# A nanobody against a helical face of ribosome-binding factor A

The binder covered a mostly helical surface of ribosome-binding factor A from an unclassified Helicobacter. Two helices lay beneath it, along with the loop leaving one of them. All structures and binding outcomes here came from a prediction model, and none was measured in an assay.

Target sequence: MQKNEIIKQKQEAFLQESLSLALASLSDIRINSLTITKVEVSRGKQDVKIYLDKLGIDNEREVLDALKRARNILKEYILNVTGWYAPPKLNFIIDDGLEAQNRLDEIFKQIHKDEKKD

Starting nanobody: EVQLVESGGGLVQPGGSLRLSCAASGRSLSDYTTAWFRQAPGQEREFVAGIRRSDGSTLYADSVRGRFTNSRDNSKNTLYLQMNSLRAEDTAVYYCAAVRLPLIKNIDRPQLYVYWGQGTLVTVSS

Predicted complex (target, then binder):
Amino acid sequence: MQKNEIIKQKQEAFLQESLSLALASLSDIRINSLTITKVEVSRGKQDVKIYLDKLGIDNEREVLDALKRARNILKEYILNVTGWYAPPKLNFIIDDGLEAQNRLDEIFKQIHKDEKKD
Amino acid sequence: EVQLVESGGGLVQPGGSLRLSCAASGRSLSDYTTAWFRQAPGQEREFVAGIRRSDGSTLYADSVRGRFTNSRDNSKNTLYLQMNSLRAEDTAVYYCAAVRLPLIKNIDRPQLYVYWGQGTLVTVSS
Repeated sequence: MQKNEIIKQKQEAFLQESLSLALASLSDIRINSLTITKVEVSRGKQDVKIYLDKLGIDNEREVLDALKRARNILKEYILNVTGWYAPPKLNFIIDDGLEAQNRLDEIFKQIHKDEKKD
Repeated sequence: EVQLVESGGGLVQPGGSLRLSCAASGRSLSDYTTAWFRQAPGQEREFVAGIRRSDGSTLYADSVRGRFTNSRDNSKNTLYLQMNSLRAEDTAVYYCAAVRLPLIKNIDRPQLYVYWGQGTLVTVSS
């Protein structure tokens, strides 16, 4: 693994831990039990993608709305714990990998049905 | 943005009392979760007392419960830590800290705090 990739991975791991602790410490029950599965930081540190495990989310709209209300406070927190030059844009993404796999399965079923012998 | 300045540290005999102040400027402390931490040489920062943003309720480390009183005066935008029955193990640099996150859990975790004062030294010695 190259040196700059190691530095990036350390930053992403630090943010995952810091954001997980921050969210868990809040009173808002819509967001205080969320599981962060991955954090990705853009090359210029302008964007932070925060991936959330779908399994712990019953109402995606409620969760995303609650995160939007907390966004500015979380931006300020990240800026200050990282020492970055400017606050990043935060993007919350619900990880829907299981549903994407189901769509692929349906596509493969359709391909097999279209095969004809006559 | 909030700026924090501690004062009131000094030398005191065991059993004595001292009152620390943390003057804030820039924003009202009522918008923040606030806490006092302390750090003795060679030790990690230790939570002393906190005030929740949401309802102003106070929390104390077990080591200081019953001896220290944490309070906030919003009209002066100042935190106070009244320290009574001081012991040698209370010797440390005392810091006030603040964060806008409305914390109800993990208030004792210094990693959650964004704004910090410079510290004021308290020495308890005969």

Numbering runs sequentially along each chain, without an antibody scheme. The target offered L21, A22, L26, I73 and Y77 for nonpolar packing, the backbone around S25 for hydrogen bonds, and E76 for a salt bridge. The nanobody initially reached these through CDR3 alone. Each variant was compared with the parent, the best design up to then. Changes are all in the binder and, unless noted, in CDR3.

## The backbone around target S25

The combination of S54Y (CDR2), I104A and K105N was predicted to be advantageous. Binder Y54 packed against target S27, where serine had made no steady contact. A104 gave up isoleucine's contact with target L26 but stayed against S27. Both 104 and 105 kept their backbone hydrogen bonds to target S25, which suggested that this pairing did not need the long side chains. The gain could not be assigned to one change, and all three entered the parent.

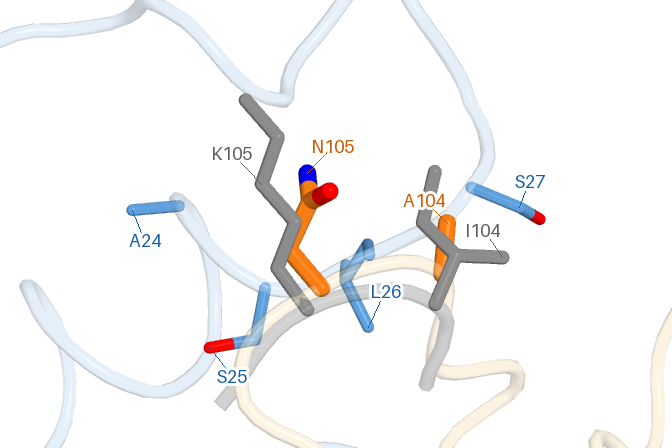
I104A and K105N beside target A24 to S27, with old side chains gray, new ones orange and target residues blue. Only one of the repeated predictions is pictured each time, with dashes for its possible hydrogen bonds; the discussion ignores those that don't recur across predictions.

## The nonpolar patch around target L21 and Y77

A variant carrying R53L (CDR2), L101R, Q111M and L112V was far inferior by the score. The model could not place it reliably. In the parent, binder L101 had rested on target L26, I73 and Y77, and L112 on L21, A22 and Y77. Arginine may have brought charge into that greasy patch while valine shortened the binder's reach.

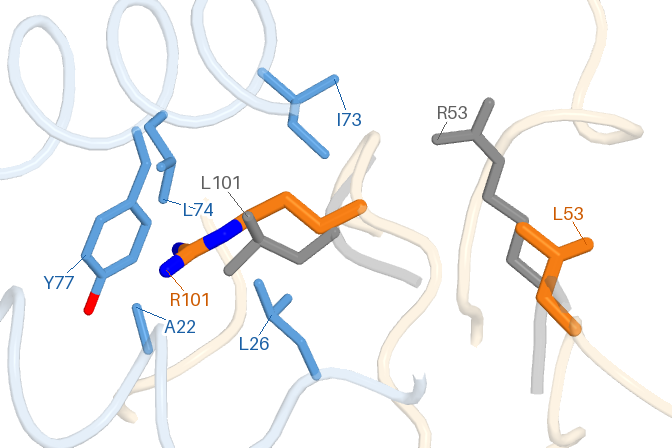
L101R and R53L overlaid on the parent's pose, with target A22, L26, I73, L74 and Y77.

S28T (CDR1), R100Q, A104F and L112F together were predicted to be severely damaging. No dependable pose emerged. Neutral glutamine could not reproduce binder R100's salt bridge to target E76, and the phenylalanines may have fitted poorly beside target S27 and L21.

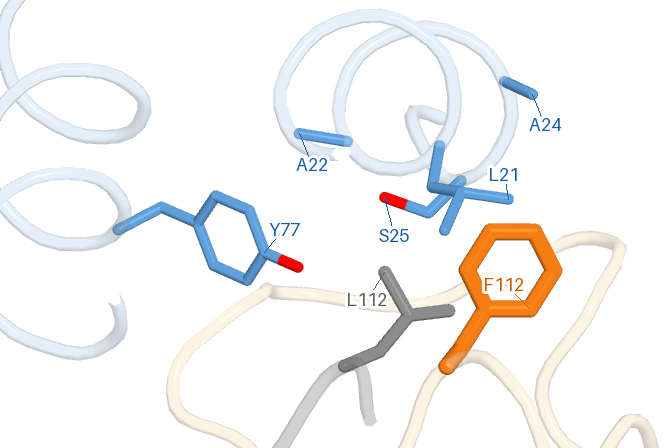
L112F among target L21, A22, A24, S25 and Y77.

The score also judged L103I, N105G, N106D and L112F far inferior. The binding geometry was uncertain. Binder N106 had touched target L21 and hydrogen-bonded to S25, a setting that might disfavor a charge. Glycine could also have loosened the loop where its backbone met S25.

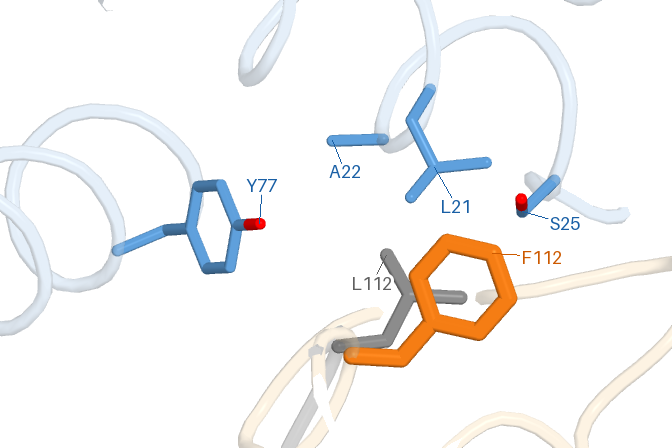
L112F overlaid on the parent's pose, near target L21, A22, S25 and Y77.

Combining L101V, A104V and Q111L was predicted to do heavy damage. The variant had no convincing placement. Valine branches close to the backbone and may not have spanned the target L26, I73 and Y77 surface as L101 had. Binder Q111's hydrogen bond to target Y77 used its backbone, so leucine need not have broken it.

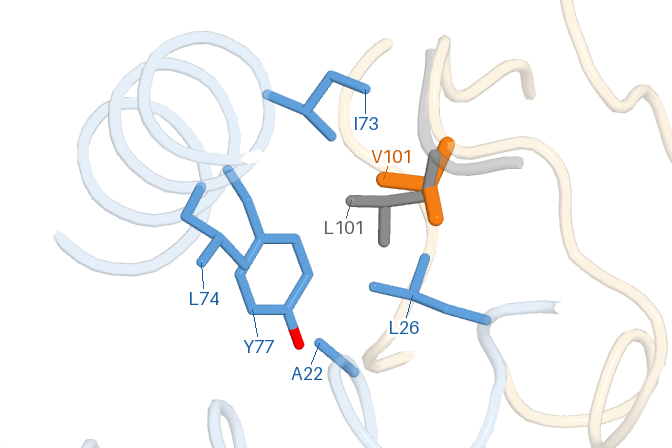
L101V facing target A22, L26, I73, L74 and Y77.

## Contacts along target L21 to S27

R52S (CDR2), L103I and R109E proved superior by the score. Their own contacts hardly moved: binder 52 stayed clear of the target, 103 still lay on S25, and 109 only grazed L21. Elsewhere, binder L101 traded target L26 and I73 for A22, V99 met Y77, and R100 packed against E76. Binder P102 lost a backbone hydrogen bond to target S27. The loop appeared to have resettled, although the contacts did not explain the gain. This variant became the parent.

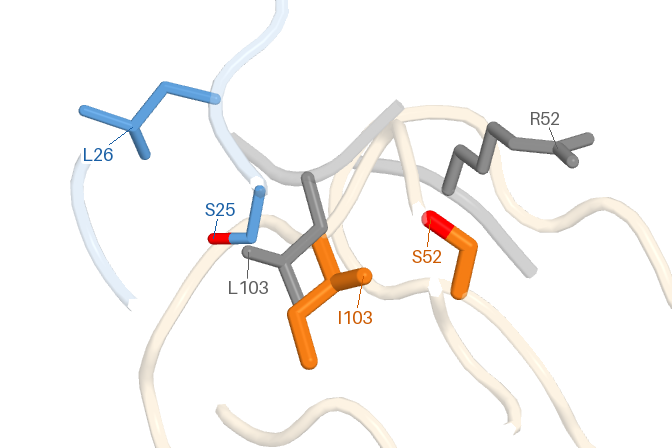
L103I and R52S, shown with target S25 and L26.

For Y54L (CDR2), V99D and L112V, the prediction was severe damage. The complex could not be modelled with confidence. Aspartate put a charge where binder V99 had touched target Y77, not far from acidic E76. The shorter V112 may also have lost leucine's packing, which in this parent was on target L21 and S25.

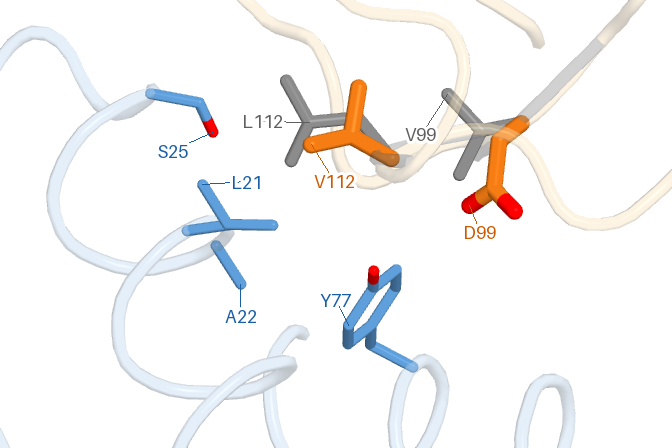
L112V and V99D overlaid on the parent's pose, with target L21, A22, S25 and Y77.

R27D (CDR1), I103E and Q111N gave a variant far inferior by the score. Its position on the target was unresolved. Binder R27 had made no steady contact, whereas I103 had covered target S25 and Q111 had leaned on L21. A carboxylate at 103 and a shorter amide at 111 were plausible costs.

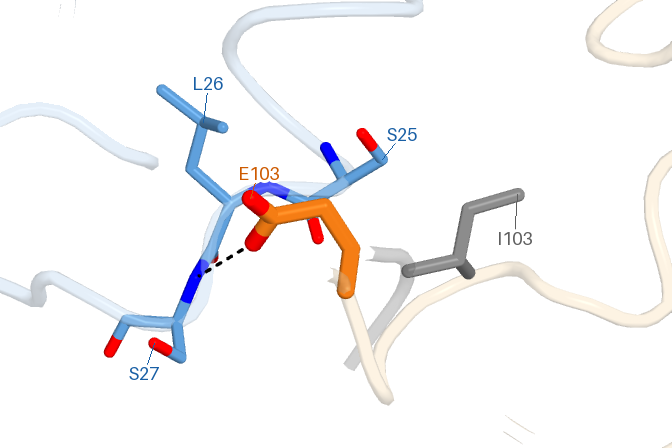
I103E next to target S25, L26 and S27.

L101F, N105L and L112Q were jointly predicted to be highly damaging. No trustworthy pose was found. In this parent, binder N105 also hydrogen-bonded to the backbone of target A24 and L26, which a leucine side chain cannot do. Glutamine placed a polar group by target L21, and F101 may have crowded A22 and Y77.

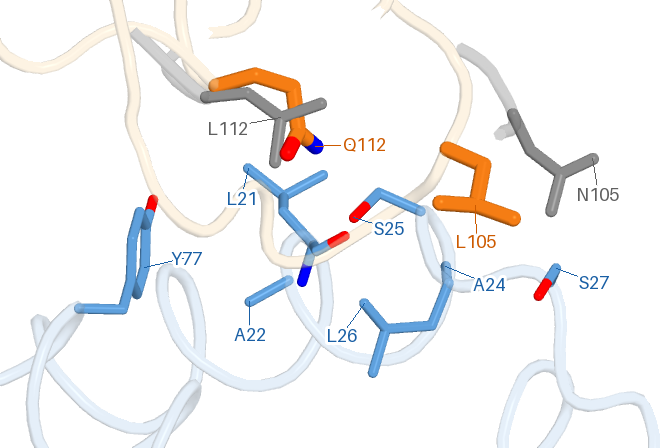
N105L and L112Q overlaid on the parent's pose, with target L21, A22, A24 to S27 and Y77.

By the score, Y54S (CDR2), N105S and E109L were far inferior. Binder S105 kept the bonds to target A24 and S25 but lost the one to L26 and the packing on S25. S54 only brushed target S27, and binder R100 packed less on E76. There were gains too: L109 settled on target L21, L101 regained L26 and I73, and P102 recovered its bond to S27. These added contacts evidently did not compensate.

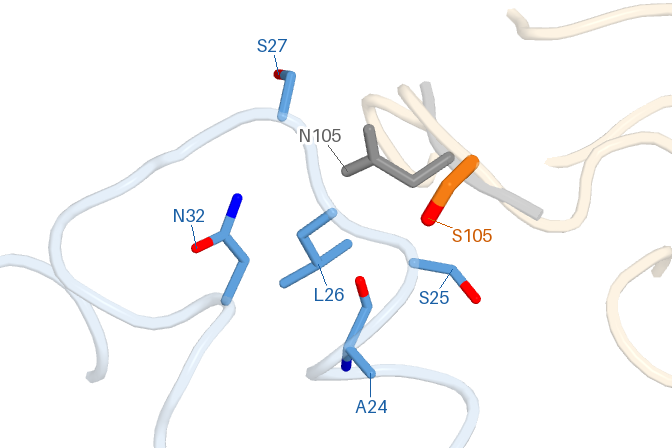
N105S beside target A24 to S27 and N32.

## The helix bearing target E76, Y77 and N80

The set R27K (CDR1), R100K, N105T and Y115W was predicted to be strongly damaging. Binder K27 remained out of contact, and K100 preserved the salt bridge to target E76. W115 packed on target N80 in place of tyrosine's hydrogen bond. Like serine, T105 lost the bond to target L26 and the packing on S25, suggesting that a short hydroxyl could not replace asparagine's amide.

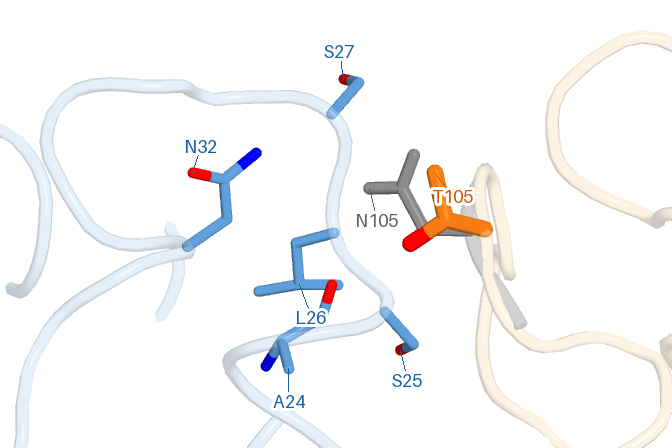
N105T beside target A24 to S27 and N32.

S28T (CDR1), Y54S (CDR2), V99T and V114Y were predicted to be advantageous. Binder Y114 kept valine's contacts with target Y77 and N80 and extended to V81, while Q111 gained a hydrogen bond to target S18. T28, S54 and T99 made no steady contacts, and P102 left target I73. The ring's wider coverage was a likely contributor, though it was not tested alone. Tyrosine at 54 appeared dispensable, so its removal probably did not explain the earlier loss with N105S. All four changes were carried forward.

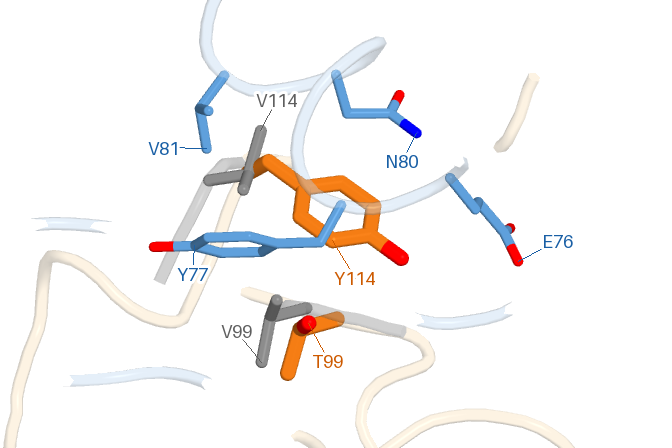
V114Y and V99T with target E76, Y77, N80 and V81.

## Contacts across both helices

With R100N, N105F, E109W and L112M, the design was far inferior by the score. It lacked a credible pose. N100 removed the charge paired with target E76, and F105 removed the amide that had served the A24 and L26 backbone. W109 and M112 also reshaped the side chains lying on target L21.

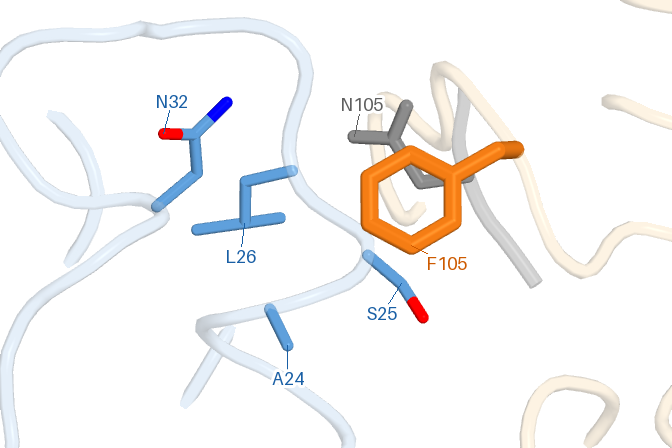
N105F near target A24, S25, L26 and N32.

Severe damage was predicted for R100E, L101M and L112V. The model again settled on no reliable arrangement. E100 would have faced target E76 with a like charge, and both leucines on the nonpolar patch were replaced. Repulsion was a reasonable suspect, but L112V had appeared in other poor variants too.

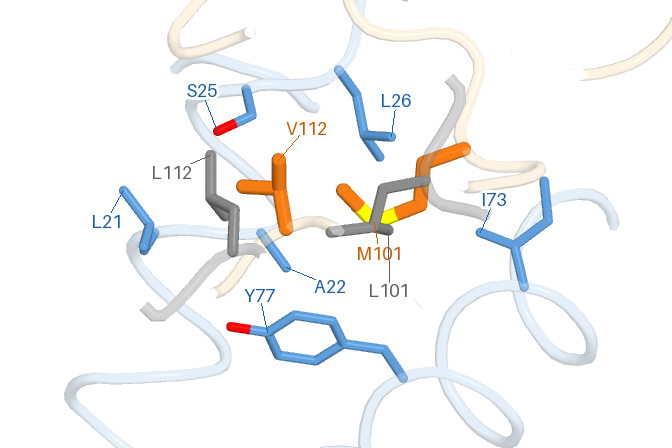
L101M and L112V with target L21, A22, S25, L26, I73 and Y77.

L101I, Y114Q and Y115F came out far inferior by the score. Binder I101 held target Y77 but lost A22. Q114 retained only target N80, giving up Y77 and V81. Without a hydroxyl, F115 lost the hydrogen bond to N80 and made only faint contact. Each change thinned the interface, and their shares of the loss could not be separated.

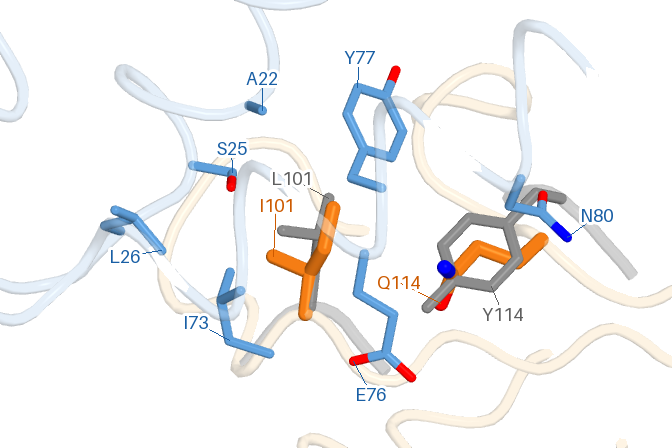
L101I and Y114Q with target A22, S25, L26, I73, E76, Y77 and N80.

## What the target wants from a binder

The best design was the parent formed by S28T, Y54S, V99T and V114Y. It was far superior to the start by the score, and its interface was modelled with confidence.

Final nanobody: EVQLVESGGGLVQPGGSLRLSCAASGRTLSDYTTAWFRQAPGQEREFVAGISRSDGSTLYADSVRGRFTNSRDNSKNTLYLQMNSLRAEDTAVYYCAATRLPIANNIDEPQLYYYWGQGTLVTVSS

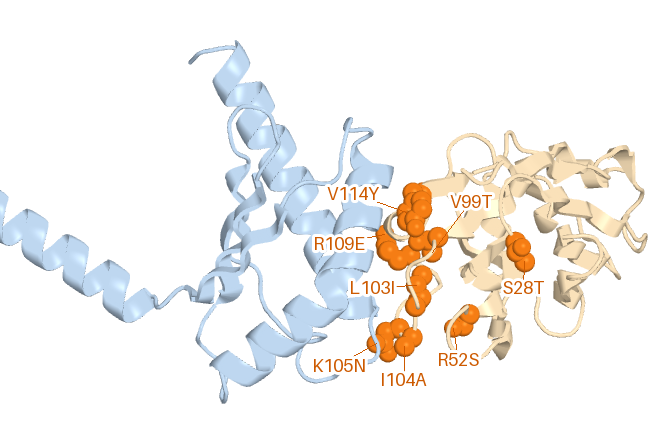
The final complex, with the target pale blue, the binder pale orange and side chains differing from the start as orange spheres.

The predictions favored an interface carried by CDR3, although grouped changes leave each preference an inference. Binder 103 to 105 lay along target S25, with nonpolar isoleucine at 103, a small residue at 104, and asparagine at 105 bonding to the A24 and L26 backbone. Leucine suited both 101, on target A22 and Y77, and 112, on L21 and S25. Glutamine at 111 reached target S18 and L21. On the other helix, the predictions favored arginine at 100 against E76, an aromatic ring at 114 across Y77, N80 and V81, and tyrosine's hydroxyl at 115 for N80.

They disfavored variants that replaced either leucine, even conservatively, or removed the amide at 105. Loss of the positive charge at 100, and acids at 99, 103 or 106, were also among the changes to avoid.